Researcher: The target is an HTH hxlR-type domain-containing protein from Pseudomonadota. Its site is mostly helical, with adjoining loops and a short stretch of strand.

The target sequence is: MEVVEQFHAAMRMLTGKWKADILWRLGHGTLRFGELRRAIPGITQHMLTTQLRDLEAHGLVRRTIYPEVPPRVEYELTPSARDLGPVFNEIRIWSDKHAIALSPPI

My starting minibinder, 81 residues long, is: SAREAEIEAIKDLIAVLERAIPAIEKSLERIKRGVEERASSGAADPRRDGADIRIAASVTQFVKDFKELKKLLEAFLAELQ

Modelled complex:
């Protein structure tokens, strides 16, 4: 029982819906918050902020604030994230392929 | 069968993690080597080196998490078989 619960918690952490998309988009270049939000259908401003904060805390995304009026904030991948992006994308593809087999019963 | 599909999914993920762990370790080594080479060549950069050390700590945690996940998957697979 505990192993199954730990497995599901780990899978949720690794297959988070938004992180793979964020890393994929940033893999193509530096983006501003609005550009990134528009590139990911269905993501809210709050959700994107939370996900970017997590990615920054893990050293995968760098945030740079330019003191313009209004302030310009840009996001880019760190070098280590460029190596990890494809890994997270493979995990996401795996998750999509096997979603029914691994879904908990309701 | 549902049991067979679940076993296949878990085996596939283990294979993904087996590729991922070396890729993450390679990224970690690149970061560490960069800091060491700058230090030894007199090109140390405190802002960059400090950021790289923090990133290396996060990448180290990813390696640990992926290794733990692989062990959990192997244990879960053993329970299903």
């Amino acid at each position: 029982m505990e192993v199954v619960e730990q497995f599901h918690a780990a899978m949720r952490m690794l297959t988070g819906k938004w992180k793979a998309d964020i890393l994929w988009r940033l893999g193509h270049g530096t983006l501003r918050f609005g550009e990134l939000r528009r590139a990911i259908p269905g993501i809210t401003q709050h959700m994107l902020t939370t996900q970017l904060r997590d990615l920054e805390a893990h050293g995968l995304v760098r945030r740079t604030i330019y003191p313009e009026v209004p302030p310009r904030v840009e996001y880019e991948l760190t070098p280590s994230a460029r190596d990890l992006g494809p890994v997270f994308n493979e995990i996401r593809i795996w998750s999509d392929k096997h979603a029914i087999a691994l879904s908990p019963p309701i | 069968s549902a049991r067979e599909a679940e076993i296949e999914a878990i085996k596939d993920l283990i294979a993904v993690l087996e590729r991922a762990i070396p890729a993450i370790e390679k990224s970690l080594e690149r970061i560490k080597r960069g800091v060491e080479e700058r230090a030894s060549s007199g090109a140390a950069d405190p802002r960059r080196d400090g950021a790289d050390i923090r990133i290396a700590a996060s990448v180290t945690q990813f390696v640990k998490d992926f290794k733990e996940l692989k062990k959990l998957l192997e244990a879960f697979l053993a329970e299903l078989q």

Modeller: Every structure and binding effect here is predicted, and none is measured. Each design mutates the binder and is compared with the parent sequence, meaning the best one so far.

Researcher: Can I order D12N without worrying about losing binding?

Modeller: No, binding is predicted to drop. Asp12, on the binder's first helix, forms a salt bridge with target Lys97 and a hydrogen bond with target His98. With neutral asparagine there is no reliable model of the complex, so the cause stays uncertain.

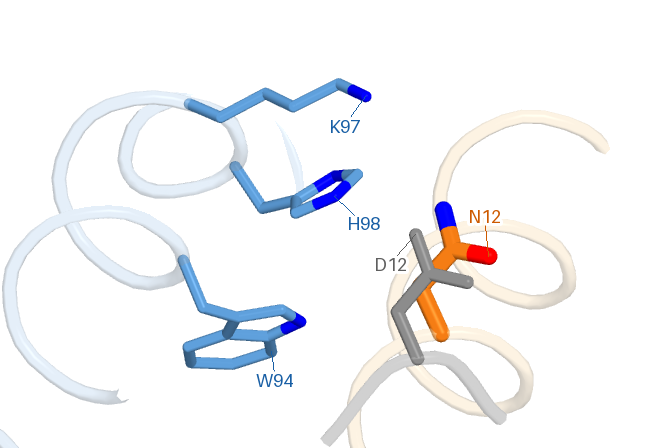
D12N is shown with the old side chain gray, the new one orange, and target Trp94, Lys97 and His98 blue. The close-ups each come from a single predicted structure, whose polar contacts are dashed; the discussion ignores those that don't recur across predictions.

Researcher: Is R54M deleterious to binding?

Modeller: No, it is predicted to be about neutral. Arg54, on the binder's second helix, only grazes target Glu56, and methionine finds no lasting partner, so there seems little to lose. The parent sequence stays.

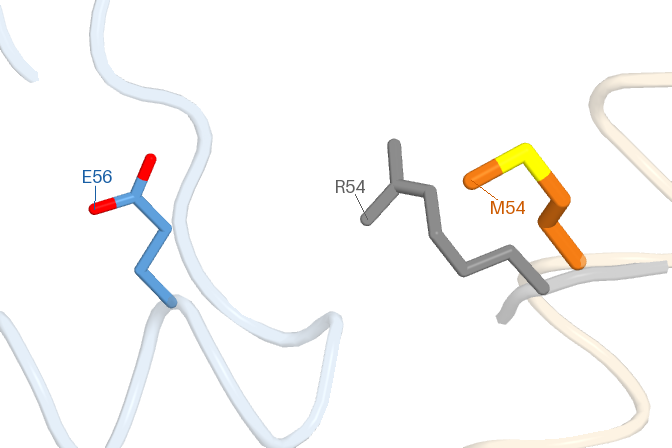
R54M is shown with target Glu56.

Researcher: Would F62W be considered an affinity-maturing change?

Modeller: Yes, predicted affinity rises, and the mutation is kept. Phenylalanine on the second helix rests against target His58, Leu60 and Phe88. Tryptophan trades His58 for target Leu14 and Leu84. Its larger ring may suit this hydrophobic patch, although some contacts elsewhere go, including binder Ser58's hydrogen bond.

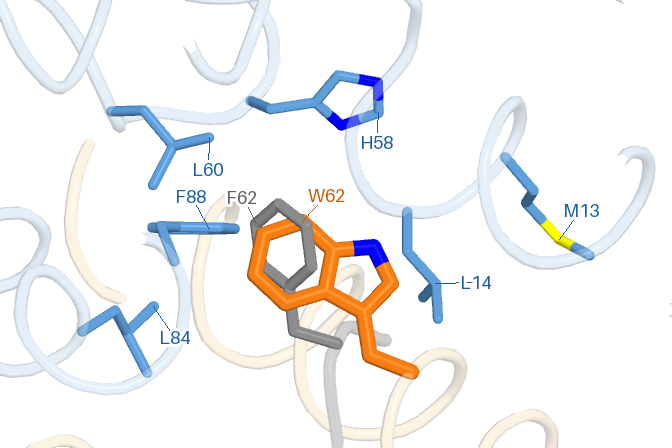
F62W is shown with target Met13, Leu14, His58, Leu60, Leu84 and Phe88.

Researcher: Does I24L improve binding to the target?

Modeller: Yes, in the predictions, and it joins the parent sequence. Isoleucine on the first helix touches target Leu84 and Val87, while leucine touches only Val87. Binder Val59 now reaches target Leu84, so moving the side chain's branch may let the helices settle differently.

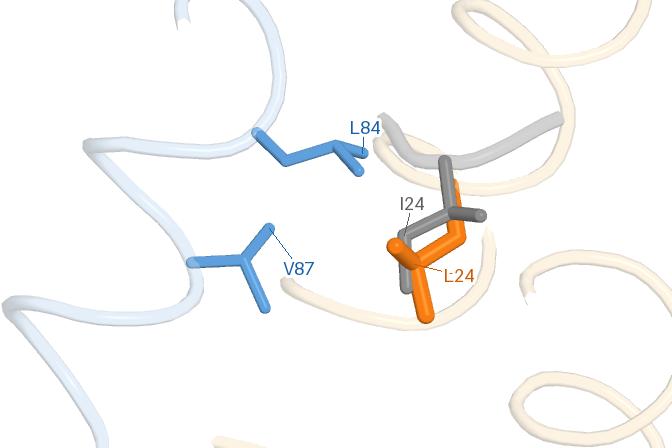
I24L is shown with target Leu84 and Val87.

Researcher: Can I order I55L without risking binding?

Modeller: Yes, binding is expected to improve, so it carries forward. Both residues, on the second helix, make a backbone hydrogen bond with target His58 and nestle against target Gly59, Leu60, Ser80 and Leu84. Leucine gives up target Ala81, and some packing elsewhere goes, so the contacts don't explain the gain.

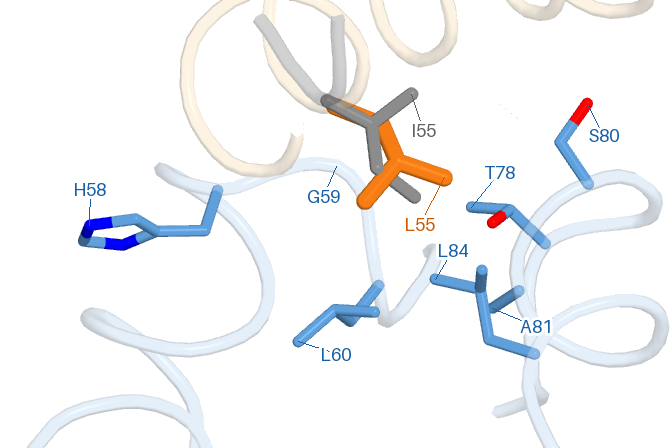
I55L is shown with target His58, Gly59, Leu60, Ser80, Ala81 and Leu84.

Researcher: Is I31A deleterious?

Modeller: Yes, predicted binding falls sharply. Isoleucine on the first helix leans on target loop residue Ser80, which alanine scarcely reaches. Binder Ala20 and Ser27 gain contacts, but binder Leu24, Leu55 and Trp62 lose some, suggesting that bulk here supports the surrounding packing.

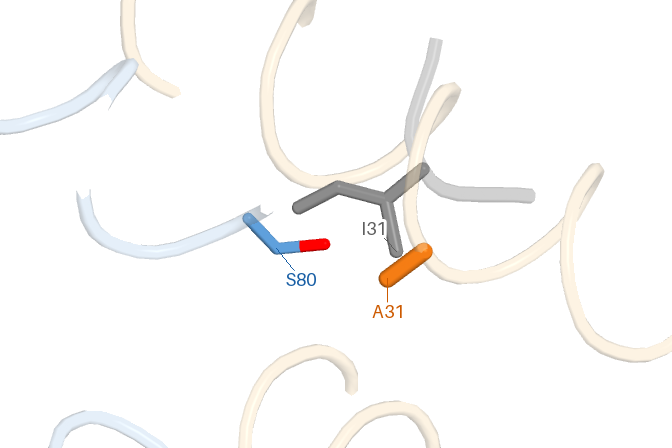
I31A is shown with target Ser80.

Researcher: Would R30Y together with D65W mature affinity?

Modeller: No, the pair severely erodes predicted affinity. Binder Arg30 brushes target Asp83, while tyrosine has no stable contact. On the second helix, aspartate lies against target Ala10, whereas tryptophan meets target Met13 and Leu14. The binder shifts, perhaps to accommodate the bulk, but neither mutation can be blamed alone.

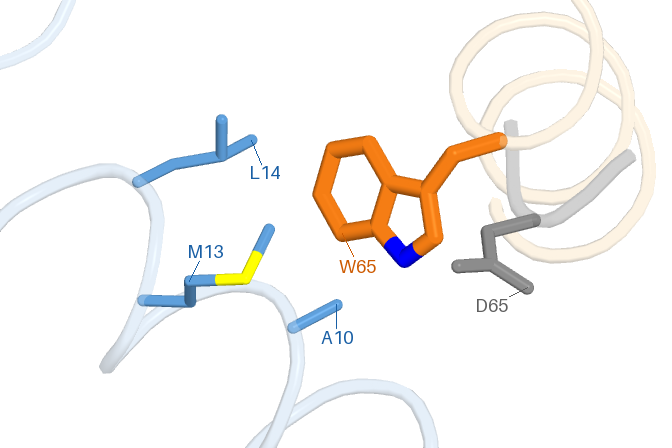
D65W is shown with target Ala10, Met13 and Leu14.

Researcher: Do A23Y and A51E together improve binding?

Modeller: Yes, modelled binding improves, and both enter the parent sequence. The alanines hardly reach the target. Tyrosine on the first helix covers target Pro86 and Val87 and hydrogen-bonds to target Asp83's backbone. Glutamate on the second meets target Thr78 and forms a salt bridge with target Arg62. Either or both could account for the gain.

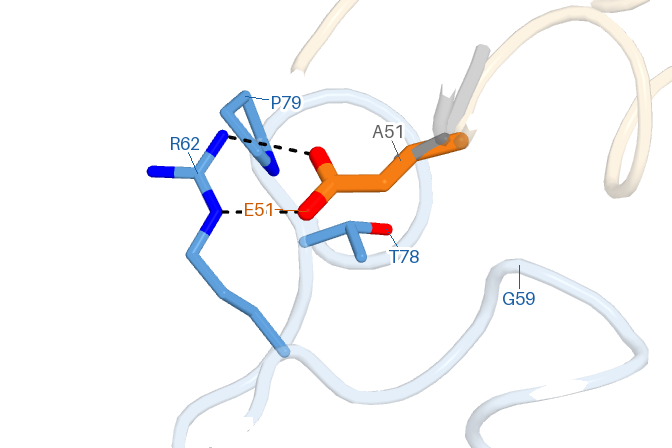
A51E is shown with target Gly59, Arg62, Thr78 and Pro79.

Researcher: Can I order D12H without losing binding?

Modeller: Yes, predicted binding holds roughly steady, though the parent sequence keeps aspartate. Histidine loses the salt bridge to target Lys97, but retains the hydrogen bond to target His98 and adds contact with target Trp94. Ring packing may compensate for the missing charge in a way asparagine cannot.

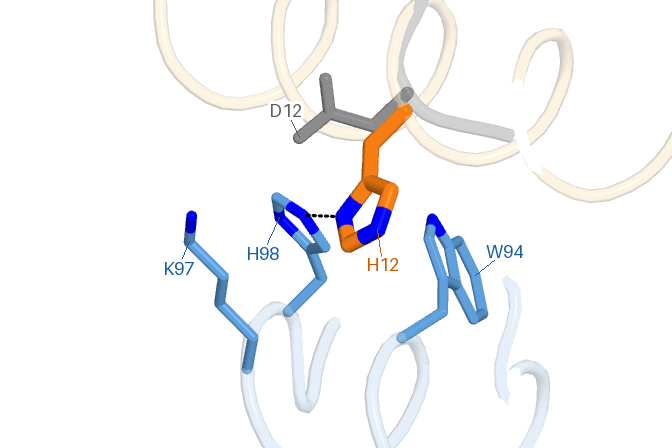
D12H is shown with target Trp94, Lys97 and His98.

Researcher: Is L17K deleterious to binding?

Modeller: Yes, strongly so in the predictions. This first-helix leucine has no persistent target contact. Lysine reaches target Phe7, while binder Trp62, Asp65 and Phe66 lose contacts. A charge in hydrophobic surroundings may disturb how the binder's helices sit together.

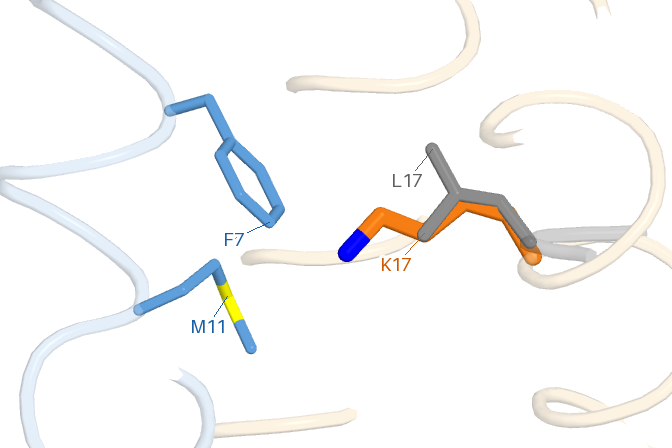
L17K is shown with target Phe7 and Met11.

Researcher: Would D52V count as affinity-maturing?

Modeller: No, computed affinity drops steeply. Aspartate on the second helix hydrogen-bonds to target Ser80. Valine's side chain cannot, and merely skims it, while binder Leu55 loses target Ala81. That serine appears to need a polar partner.

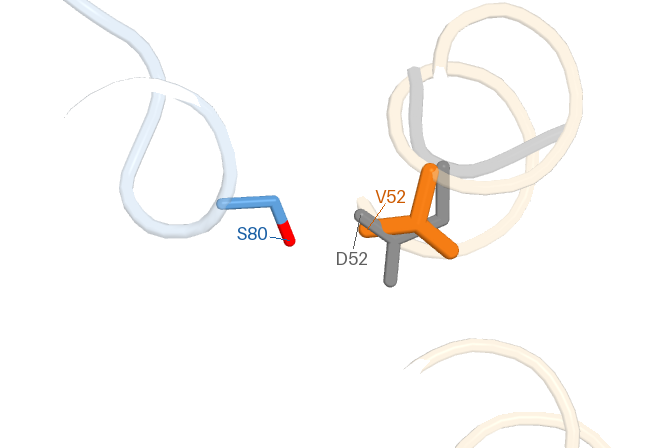
D52V is shown with target Ser80.

Researcher: Does S40A with L72S improve binding?

Modeller: No, the pair is predicted to be roughly neutral and isn't kept. Binder position 40 has no regular target partner either way. On the second helix, leucine touches target Glu2 and Gln6, while serine hydrogen-bonds to Gln6, possibly an even trade.

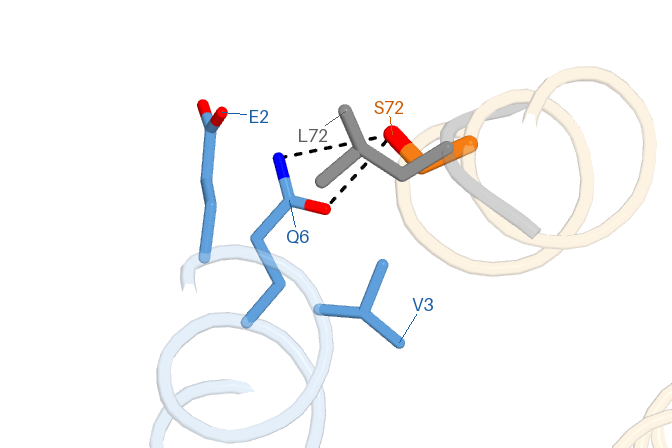
L72S is shown with target Glu2, Val3 and Gln6.

Researcher: Can I order L72Q without worrying about binding?

Modeller: Yes, binding is expected to stay about level, and the parent sequence stands. Glutamine keeps target Gln6 but loses target Glu2, while binder Val16 picks up target Trp94. This polar stretch seems not to require leucine.

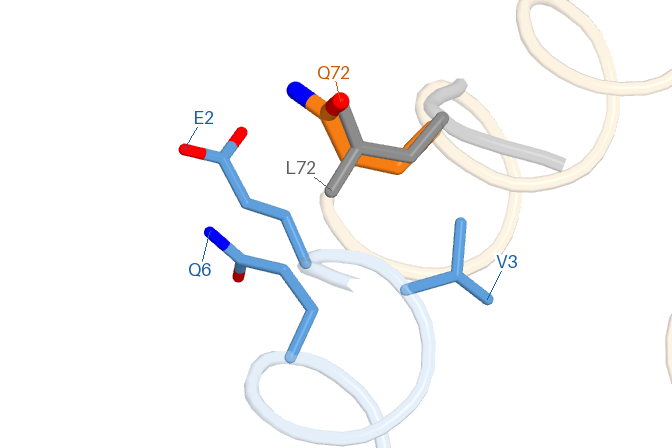
L72Q is shown with target Glu2, Val3 and Gln6.

Researcher: Is W62M deleterious?

Modeller: No, it is modelled as about neutral, so tryptophan stays. In this parent sequence, tryptophan touches target Met13, Leu14, Leu60 and Leu84, and methionine retains only Met13. New contacts may compensate: binder Ser58 and Val59 reach target Met13 and Leu84, and binder Arg30 forms a salt bridge with target Asp83.

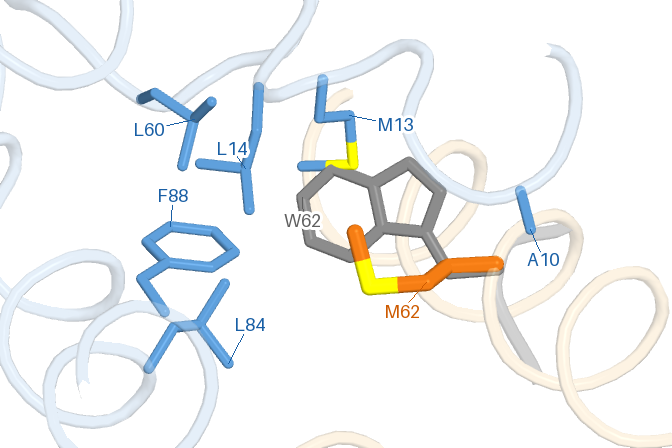
W62M is shown with target Ala10, Met13, Leu14, Leu60, Leu84 and Phe88.

Researcher: Would L55H be an affinity-maturing change?

Modeller: No, it greatly erodes predicted affinity. Leucine sits among target Gly59, Leu60, Ser80, Ala81 and Leu84. Histidine instead lies against target Pro79 and Ser80, with hydrogen bonds to target Ser80 and Asp83, and the binder shifts. The polar ring probably suits leucine's largely nonpolar niche poorly.

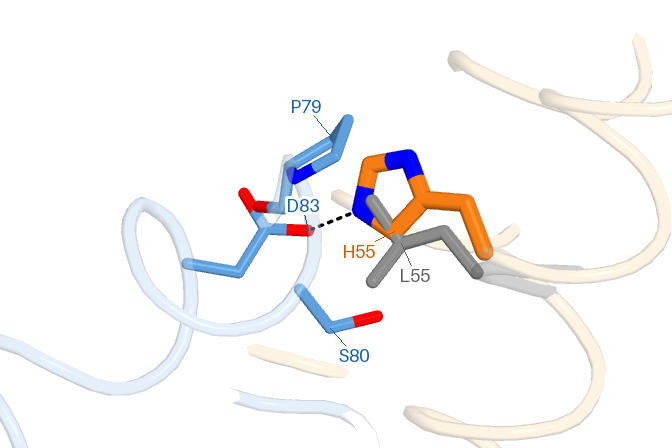
L55H is shown with target Pro79, Ser80 and Asp83, with the old binder laid onto the new pose.

Researcher: Does L55Y improve binding?

Modeller: No, it makes predicted binding worse. Tyrosine keeps target Leu60, Ser80 and Leu84 and makes a backbone hydrogen bond with target His58, but loses target Gly59 and Ala81. Binder Ser58 and Phe66 also lose contacts. The ring may be too large to fit as leucine does.

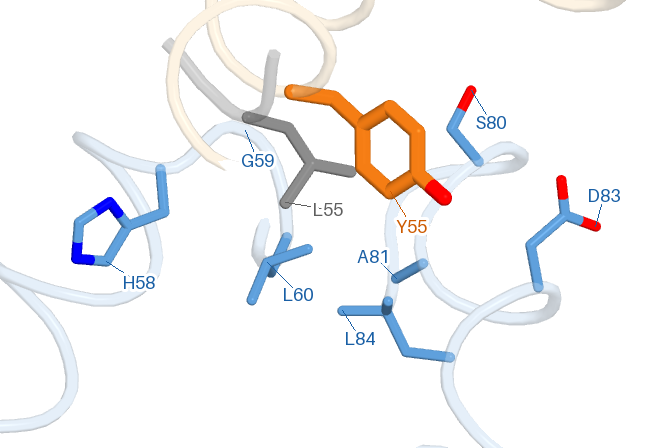
L55Y is shown with target His58, Gly59, Leu60, Ser80, Ala81 and Leu84.

Researcher: Can I order V16H with L55Y without losing binding?

Modeller: No, a large loss is predicted. Valine on the first helix lightly touches target Glu90, Ile91 and Trp94; histidine hydrogen-bonds to Glu90 and rests on Trp94. Tyrosine repeats its contacts, while binder Glu51, Phe66 and Leu69 lose packing. Since L55Y alone costs less, histidine appears to add harm in this combination.

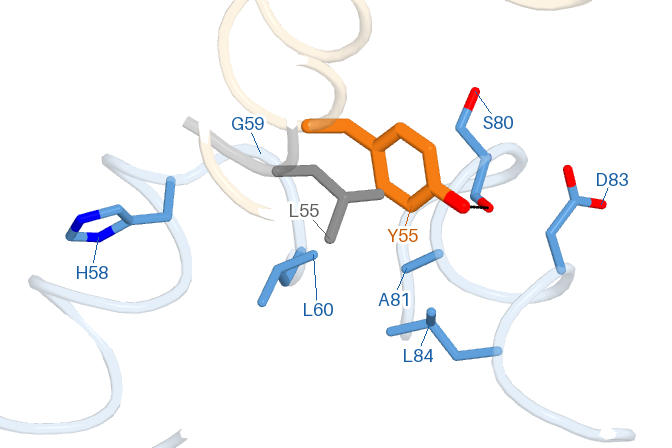
L55Y in the paired design is shown with target His58, Gly59, Leu60, Ser80, Ala81 and Leu84.

Researcher: Is R30H deleterious?

Modeller: No, it is computed to be about neutral, and isn't adopted. Arginine on the first helix makes only glancing contact with target Asp83, and histidine has no consistent partner, so this position probably contributes little.

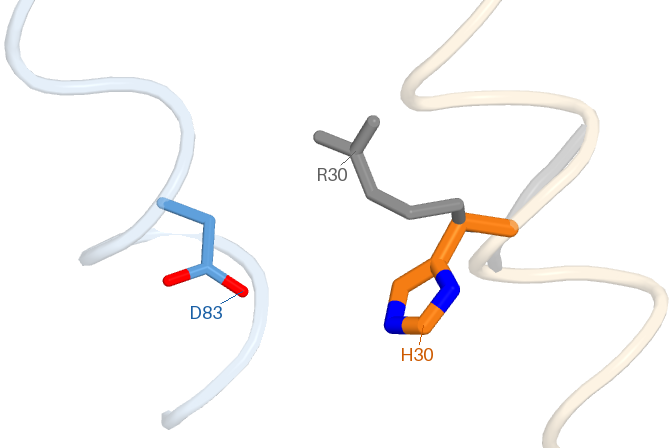
R30H is shown with target Asp83.

Researcher: Which design ranks best overall?

Modeller: The one carrying A23Y, I24L, A51E, I55L and F62W. Its predicted binding is far better than the starting sequence's, and its interface is modelled with confidence.

Its sequence is: SAREAEIEAIKDLIAVLERAIPYLEKSLERIKRGVEERASSGAADPRRDGEDIRLAASVTQWVKDFKELKKLLEAFLAELQ

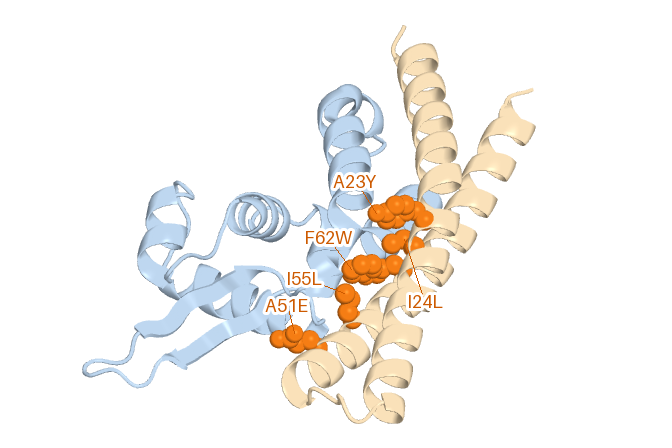
The whole final complex is shown with the target pale blue, the binder pale orange, and side chains that differ from the start as orange spheres.

Researcher: What does this target want from a binder?

Modeller: The predictions favor a hydrophobic center: binder Leu55 against target Leu60 and Leu84, tryptophan or methionine at binder position 62, binder Leu24 on target Val87, and binder Ile31 beside target Ser80.

Around that, they favor matched polar partners: binder Asp52 for target Ser80, and aspartate or histidine at binder position 12 for target His98. Binder Tyr23 and Glu51 are favored as a pair, reaching target Pro86 and Arg62 respectively. Binder positions 30, 40, 54 and 72 tolerate some change.

In the binder, the predictions argue against histidine or tyrosine at 55, alanine at 31, valine at 52, asparagine at 12 and the R30Y and D65W pair. They also argue against lysine at 17, even though the leucine there makes no lasting contact with the target.